Biochemist: The target is a glutathione S-transferase from Scarabaeidae.

Target sequence: MALTLYSTEISPPCRAVLMTSKALGLSLNVKEYNLLKGGHLTPEFLKLNPQHTVPTLEDGEVVLTNSHAISIYLVEKYGQDDTLYPKDIVTRALINQRLFFDEGTVFSVLYETMRYTVVRNVGEEKHRIPELNKVKAKVAYEFLEAFLESGAWVAGGTAPTIADLHLATTVTTLDVLIPFEQNKHPNILRWLEKCRGLSYYSESGLVAYKETVLPLLADA

Starting minibinder: NEEVIELLAELLVIIESDGGDFGDDDDDDDDDDEFEEAEEEFAEKLAEMGPDAIKRKLQLTAFFMQMFNDYYIPRKAYELLEEIQELLQ

Computed backbone of the complex, before any changes:
Amino acid sequence: MALTLYSTEISPPCRAVLMTSKALGLSLNVKEYNLLKGGHLTPEFLKLNPQHTVPTLEDGEVVLTNSHAISIYLVEKYGQDDTLYPKDIVTRALINQRLFFDEGTVFSVLYETMRYTVVRNVGEEKHRIPELNKVKAKVAYEFLEAFLESGAWVAGGTAPTIADLHLATTVTTLDVLIPFEQNKHPNILRWLEKCRGLSYYSESGLVAYKETVLPLLADA
Amino acid sequence: NEEVIELLAELLVIIESDGGDFGDDDDDDDDDDEFEEAEEEFAEKLAEMGPDAIKRKLQLTAFFMQMFNDYYIPRKAYELLEEIQELLQ
């Protein structure tokens, strides 16, 4: 029975799950959806996932949503070891904390920044990112910089975990809209350089996003 | 195109309300008035834009809806976007 991921390449959460699967050496049956054509709204998919969201993982009778939950499941069930999500209670708690920081702080800023950019600036030639969103991004970057102060990976260990994979995806996407400042955030810079050195790391999913979004921004 | 503008205005209201899909239901008069006013504001601003600017706004909106499908985006929003894109083909 195939391990199926319903996905769109444009989605940062989908890219993070794909990166996790590559780190595990897993072969996924990836079903790429064109969300603009309503592939995720078919009666069949709605029965599978009534939220009609991607990523969605199907593993036999198990169906999971939420990219963090999916990555945890893949490491726990299919990892040859637990390096990406260690079983040590303290280590795992820190990884979970960073995953909640990713979703609740960093990805939330990314989402709101894009949402406000879409709904503000109607009637104008170029889109301006609201100053409030820039402030919130700076705060998120300051917290991340602090988490990275030791020079360790984002959850404090000597090896990367799923927290690094998900946060790097979110941060590099947010960086397109509201860049972190290398002179103020040297730990983020070094951390991303470490992520980019991983054999399974990829930012190729950012190309279409940069080509579409940057020309529409006034500050770009 | 007036049809594109009206559909896009409705779509922008859904996005502004952070995924609320209650503007088409007639059961609550107060909510209907608020959405209709917001929809008219977007439509007025969109009507002042040239066709290229509307296309760029639509392009940005479509990217937003694809990037953030892991958040709740109502089925109505995707139906509106599909209808707009069909009108522009």

Structural biologist: Every structure and binding outcome here is a computed prediction, not a measurement.

Biochemist: What happens in the first round, with I15Y/N69V?

Structural biologist: Binder I15 rests against target R115, V118 and V119, while binder N69 hydrogen-bonds to the target backbone at H52 and V54. The pair underperforms in silico. Tyrosine keeps only a backbone bond to R115, and valine loses asparagine's hydrogen bonds. Either substitution could be responsible.

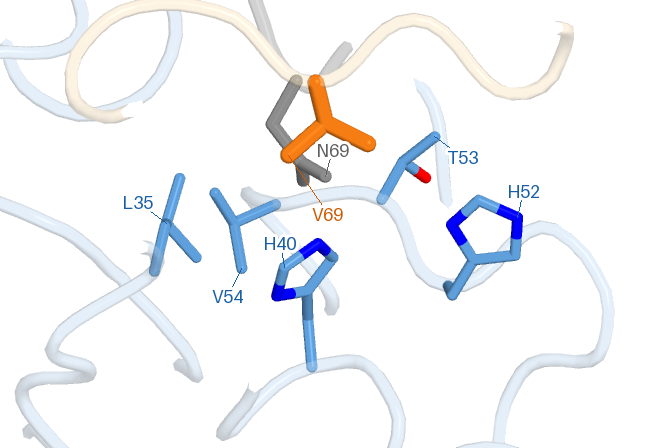
Binder N69V beside target L35, H52, T53 and V54, with the old side chain gray, the new orange and target residues blue. Dashes in these pictures mark polar contacts in a single prediction; some don't hold up in repeat predictions, and the text doesn't count them.

Biochemist: How about I15N/M49D/F68M/N69Q?

Structural biologist: Binder I15 and N69 start as before, M49 touches target V122 and G123, and binder F68 meets target F107, L110, Y111 and M114. This underperforms badly in silico. Positions 15 and 49 nearly disengage, methionine misses L110, and glutamine lacks the H52 bond. Lost hydrophobic contact probably contributes.

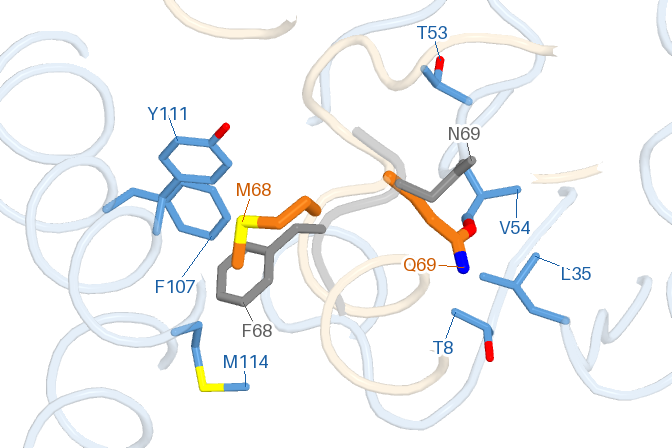
Binder N69Q/F68M with target V54, F107, Y111 and M114.

Biochemist: And F42W/F63Q/F64N/Y72S?

Structural biologist: Binder F42 touches target V122, and binder Y72 grazes target H52. On binder helix 3, F63 meets target I10, A208, Y209 and T212, while its neighbour F64 meets target Y111, M114, R115 and V118. In silico, the variant falls far behind. Tryptophan adds target V119, but the amides lose Y209 and Y111, among others, and likely suit these greasy surfaces poorly.

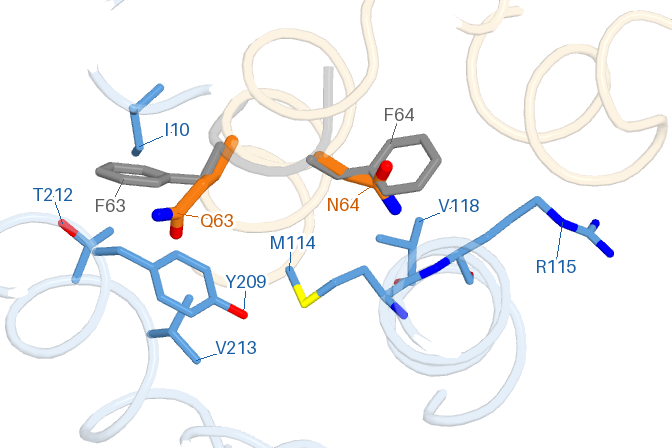
Binder F63Q/F64N with target I10, M114, V118 and Y209.

Biochemist: What does L12I/M65V/Y78N/L81M do?

Structural biologist: Binder L12 and M65 only skim the target. On binder helix 4, Y78 covers target L35, H40 and L41, and binder L81 touches target L36. The set underperforms in silico. Positions 12 and 65 make closer contact and methionine shifts to L35, but asparagine retains only L41. Losing the broad ring may outweigh the gains.

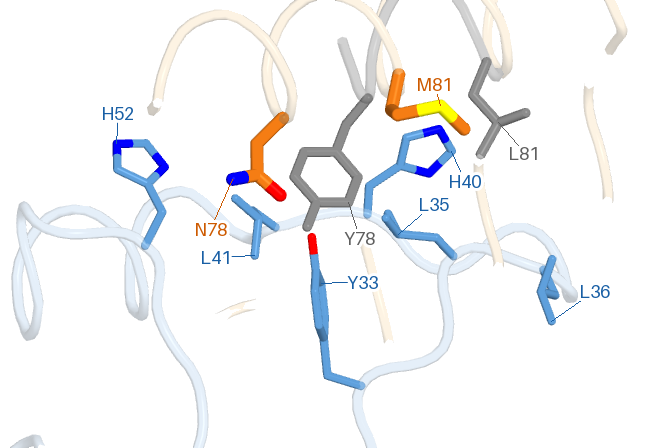
Binder Y78N/L81M with target L35, L36, H40 and L41.

Biochemist: What about R56F/L60Y/F64K/Y71V?

Structural biologist: Binder R56 forms a salt bridge with target E125, binder L60 and F64 share target V118, and binder Y71 meets target F107 and Y111. The result underperforms heavily in silico. No reliable bound arrangement emerges, so I can only speculate that lysine's charge or crowding at position 60 disrupts the hydrophobic face.

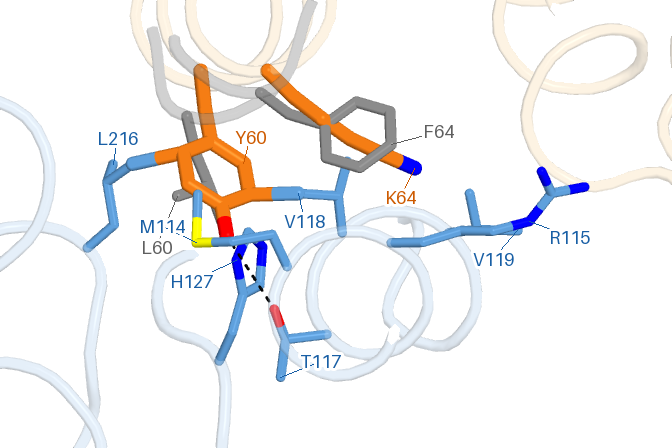
Binder L60Y/F64K with target M114, V118, H127 and L216.

Biochemist: How does A62M/I73T fare?

Structural biologist: Binder A62 sits against target L36, and binder loop residue I73 brushes target H52. It underperforms in silico. Both new residues keep the same partners, so the contacts don't explain the loss.

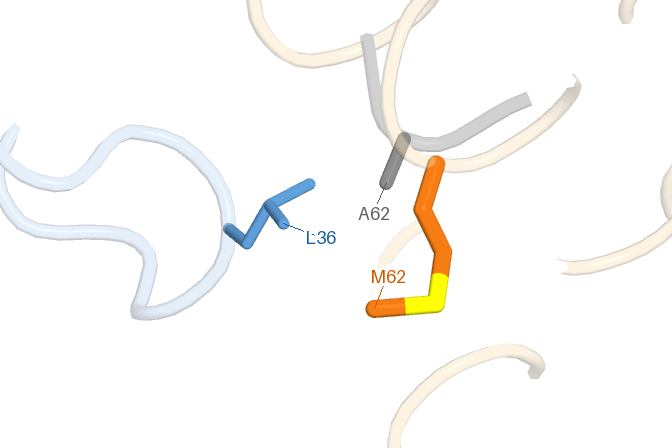
Binder A62M beside target L36.

Biochemist: And K45H/F64N?

Structural biologist: Binder K45, on helix 2, touches target V122, and binder F64 spans target Y111, M114, R115 and V118. This underperforms by a wide margin in silico. Histidine keeps V122, whereas asparagine loses Y111 and R115. That points toward the missing phenyl ring, although F64N is not isolated here.

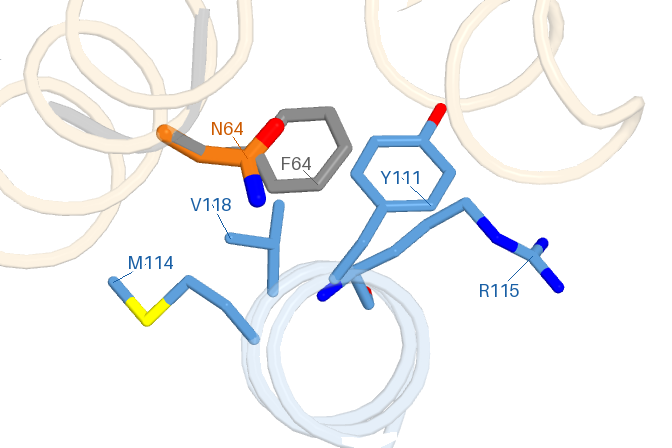
Binder F64N with target Y111, M114, R115 and V118.

Biochemist: What comes of D70S/L81Y?

Structural biologist: Binder D70 lies against target P13, and binder L81 against target L36. The pair outperforms the starting sequence in silico and becomes the working design. Both partners stay the same, leaving the cause open. Serine may avoid the cost of partly burying a charge, or tyrosine may cover L36 better.

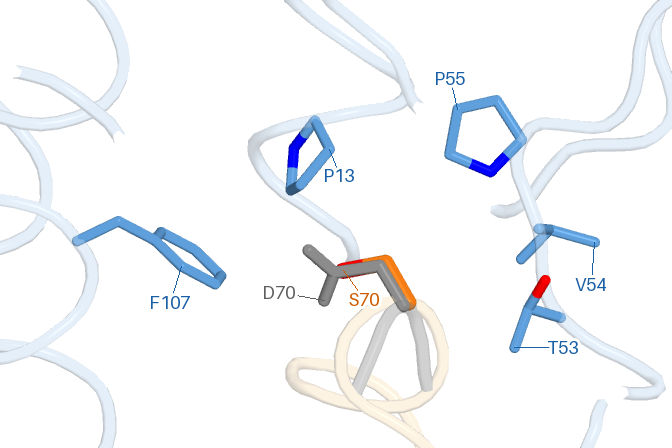
Binder D70S with target P13, V54 and F107.

Biochemist: From there, what does R56H/S70I give?

Structural biologist: Binder R56 holds target E125 through a salt bridge and a bond to its backbone, and binder S70 touches target P13. In silico, this underperforms the working design. Isoleucine gains target F107, but histidine, shorter and mostly neutral, loses E125. The broken charge pair or extra bulk at 70 could explain it.

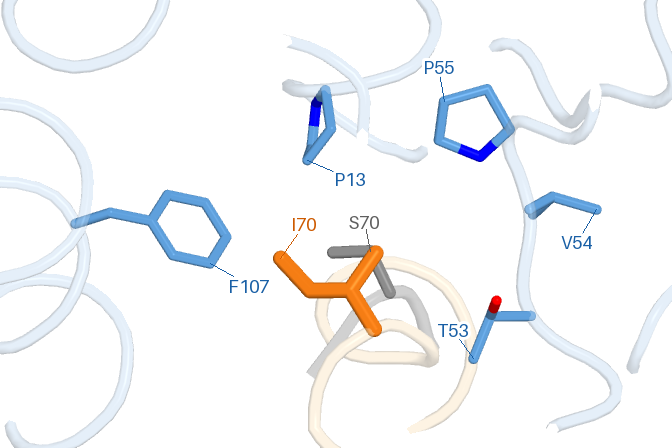
Binder S70I with target P13, V54 and F107.

Biochemist: What about K57T/L60A/M67Y/Y71D?

Structural biologist: Binder K57 hydrogen-bonds to target H127 and the target backbone at V118 and R120. Binder L60 nestles among target T117, V118, H127 and L216. Binder M67 meets target P12, L110 and Y209, and binder Y71 meets target F107 and Y111.

The combination underperforms sharply in silico. Threonine bonds to target G123 instead, alanine hardly reaches anything, tyrosine trades P12 and L110 for target I10, and aspartate turns to target Q51. The new bonds apparently cannot replace so much close fit.

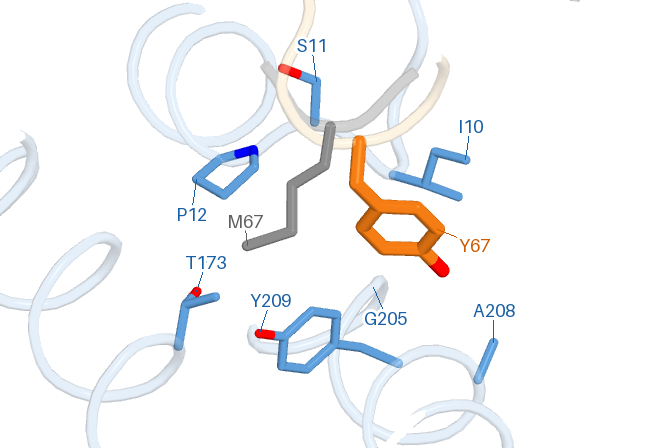
Binder M67Y with target I10, P12 and Y209.

Biochemist: And S70K/Y71R?

Structural biologist: These binder residues touch target P13 and the target aromatics F107 and Y111, respectively. The variant underperforms in silico, even though lysine gains a salt bridge to target E103 and contact with F107. Arginine keeps only Y111. Long cationic chains may be costly to strip of water here.

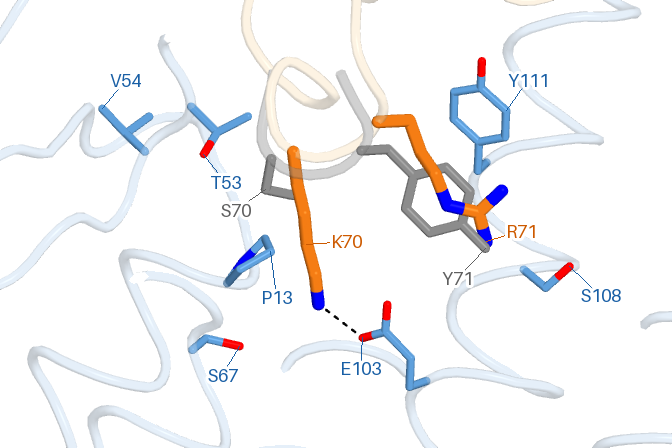
Binder S70K/Y71R with target P13, E103 and Y111.

Biochemist: How does L12F/D18A/F64I/F68L compare?

Structural biologist: Binder L12 is at the fringe, binder D18 hydrogen-bonds to target Y111, and binder F64 and F68 cover the target helix between F107 and V118. It greatly underperforms in silico. Position 12 gains contact and alanine bonds to Y111 through its backbone, but isoleucine keeps only target M114 and V118, and leucine only Y111. Hydrophobicity without the rings' reach seems insufficient.

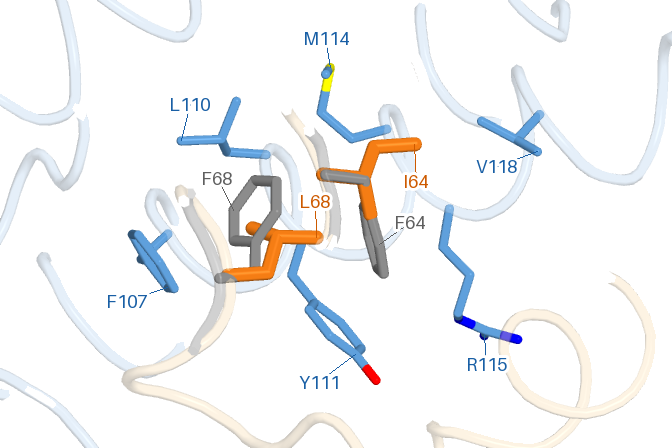
Binder F68L/F64I with target F107, Y111, M114 and V118.

Biochemist: What happens with F42L/M67K?

Structural biologist: Binder F42 contacts target V119 and V122, and binder M67 contacts target P12, L110 and Y209. This round underperforms in silico. Leucine loses V119, and lysine exchanges methionine's partners for target I10. A charged tip probably suits that nonpolar patch poorly.

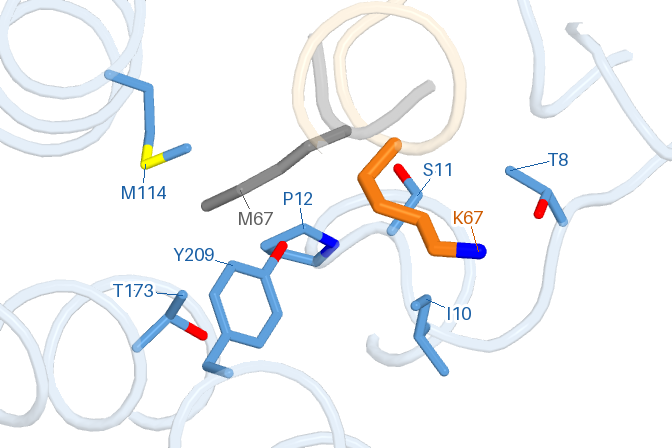
Binder M67K with target I10, P12 and Y209.

Biochemist: And A62L/Q66K/Y71L/R75M?

Structural biologist: Binder A62 and Q66 share target L36, with Q66 also reaching target I10 and L35. Binder Y71 meets target F107 and Y111, and binder R75 touches target L41. In silico, the set underperforms. The leucines keep their partners and methionine adds target H52, but lysine retains only I10, and binder N69 loses its H52 bond. Reduced cover of L35 and L36 may contribute.

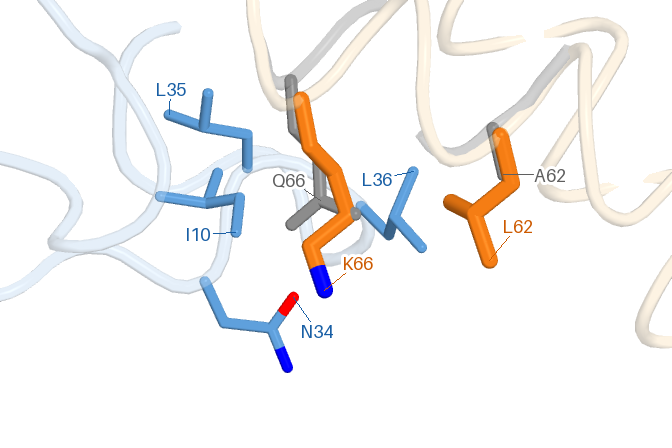
Binder Q66K/A62L with target I10, L35 and L36.

Biochemist: What does F63V/N69A/Y71E/Y72G do?

Structural biologist: Binder F63 lies against target I10, A208, Y209, T212 and V213, and binder N69 bonds to the target backbone at H52 and V54. Binder Y71 meets target F107 and Y111, and binder Y72 touches H52. This outperforms the working design in silico, and all four substitutions are kept.

Valine contacts target M114, Y209 and V213, glutamate keeps tyrosine's partners, and alanine and glycine only skim the surface. Meanwhile binder L60 gains M114, binder M67 gains I10, and binder S70 forms a backbone-to-backbone hydrogen bond with V54. Smaller side chains may let helix 3 settle better, though no single substitution can take the credit.

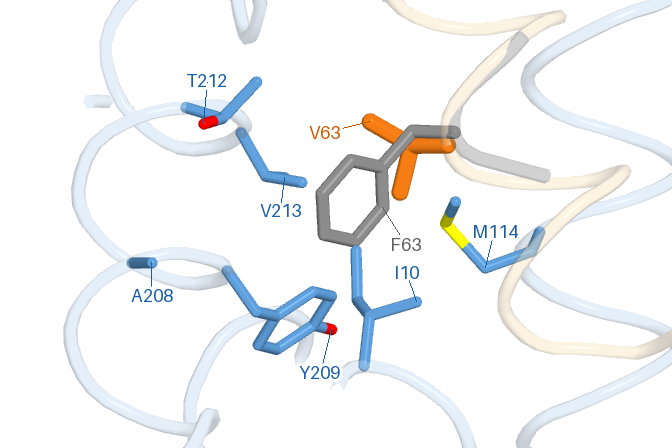
Binder F63V with target I10, M114, Y209 and V213.

Biochemist: Which design is best overall?

Structural biologist: The one carrying F63V/N69A/D70S/Y71E/Y72G/L81Y. It far outperforms the start in silico, with a confidently modelled interface.

Final sequence: NEEVIELLAELLVIIESDGGDFGDDDDDDDDDDEFEEAEEEFAEKLAEMGPDAIKRKLQLTAVFMQMFASEGIPRKAYELYEEIQELLQ

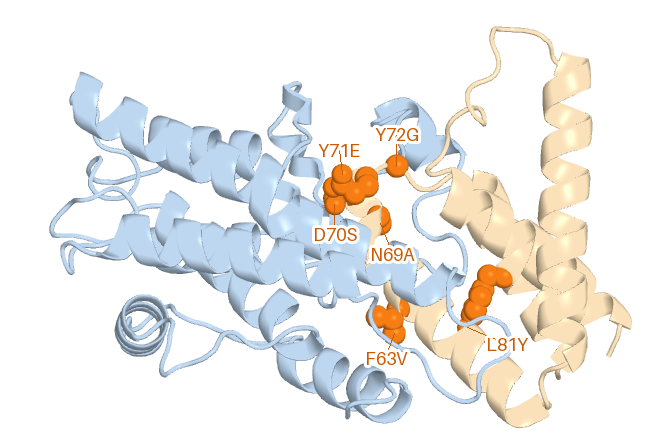
The final complex, with the target pale blue, the binder pale orange and side chains that differ from the start as orange spheres.

Biochemist: So what does this target want from a binder?

Structural biologist: The predictions favor a hydrophobic face on binder helix 3. Aromatic F64 and F68 cover the target helix from F107 to V118, flanked by a full-sized aliphatic residue at binder position 60 and flexible, uncharged methionine at 67. At one edge, long basic binder residues R56 and K57 engage target E125, H127 and nearby backbone, while nonpolar binder I15 and F42 meet target V119. At the other, binder tyrosines 78 and 81 cover target L35, L36 and L41.

The favored design also has valine at binder position 63, small residues at 69, 70 and 72, and glutamate at 71, so not every ring or hydrogen bond needs preserving. Because substitutions always come in groups, these preferences are inferences. The predictions argue most against shrinking binder F64 or F68, or making F64 polar, and more tentatively against charge at 67, bulk at 70 or shortening 56, 57 and 60.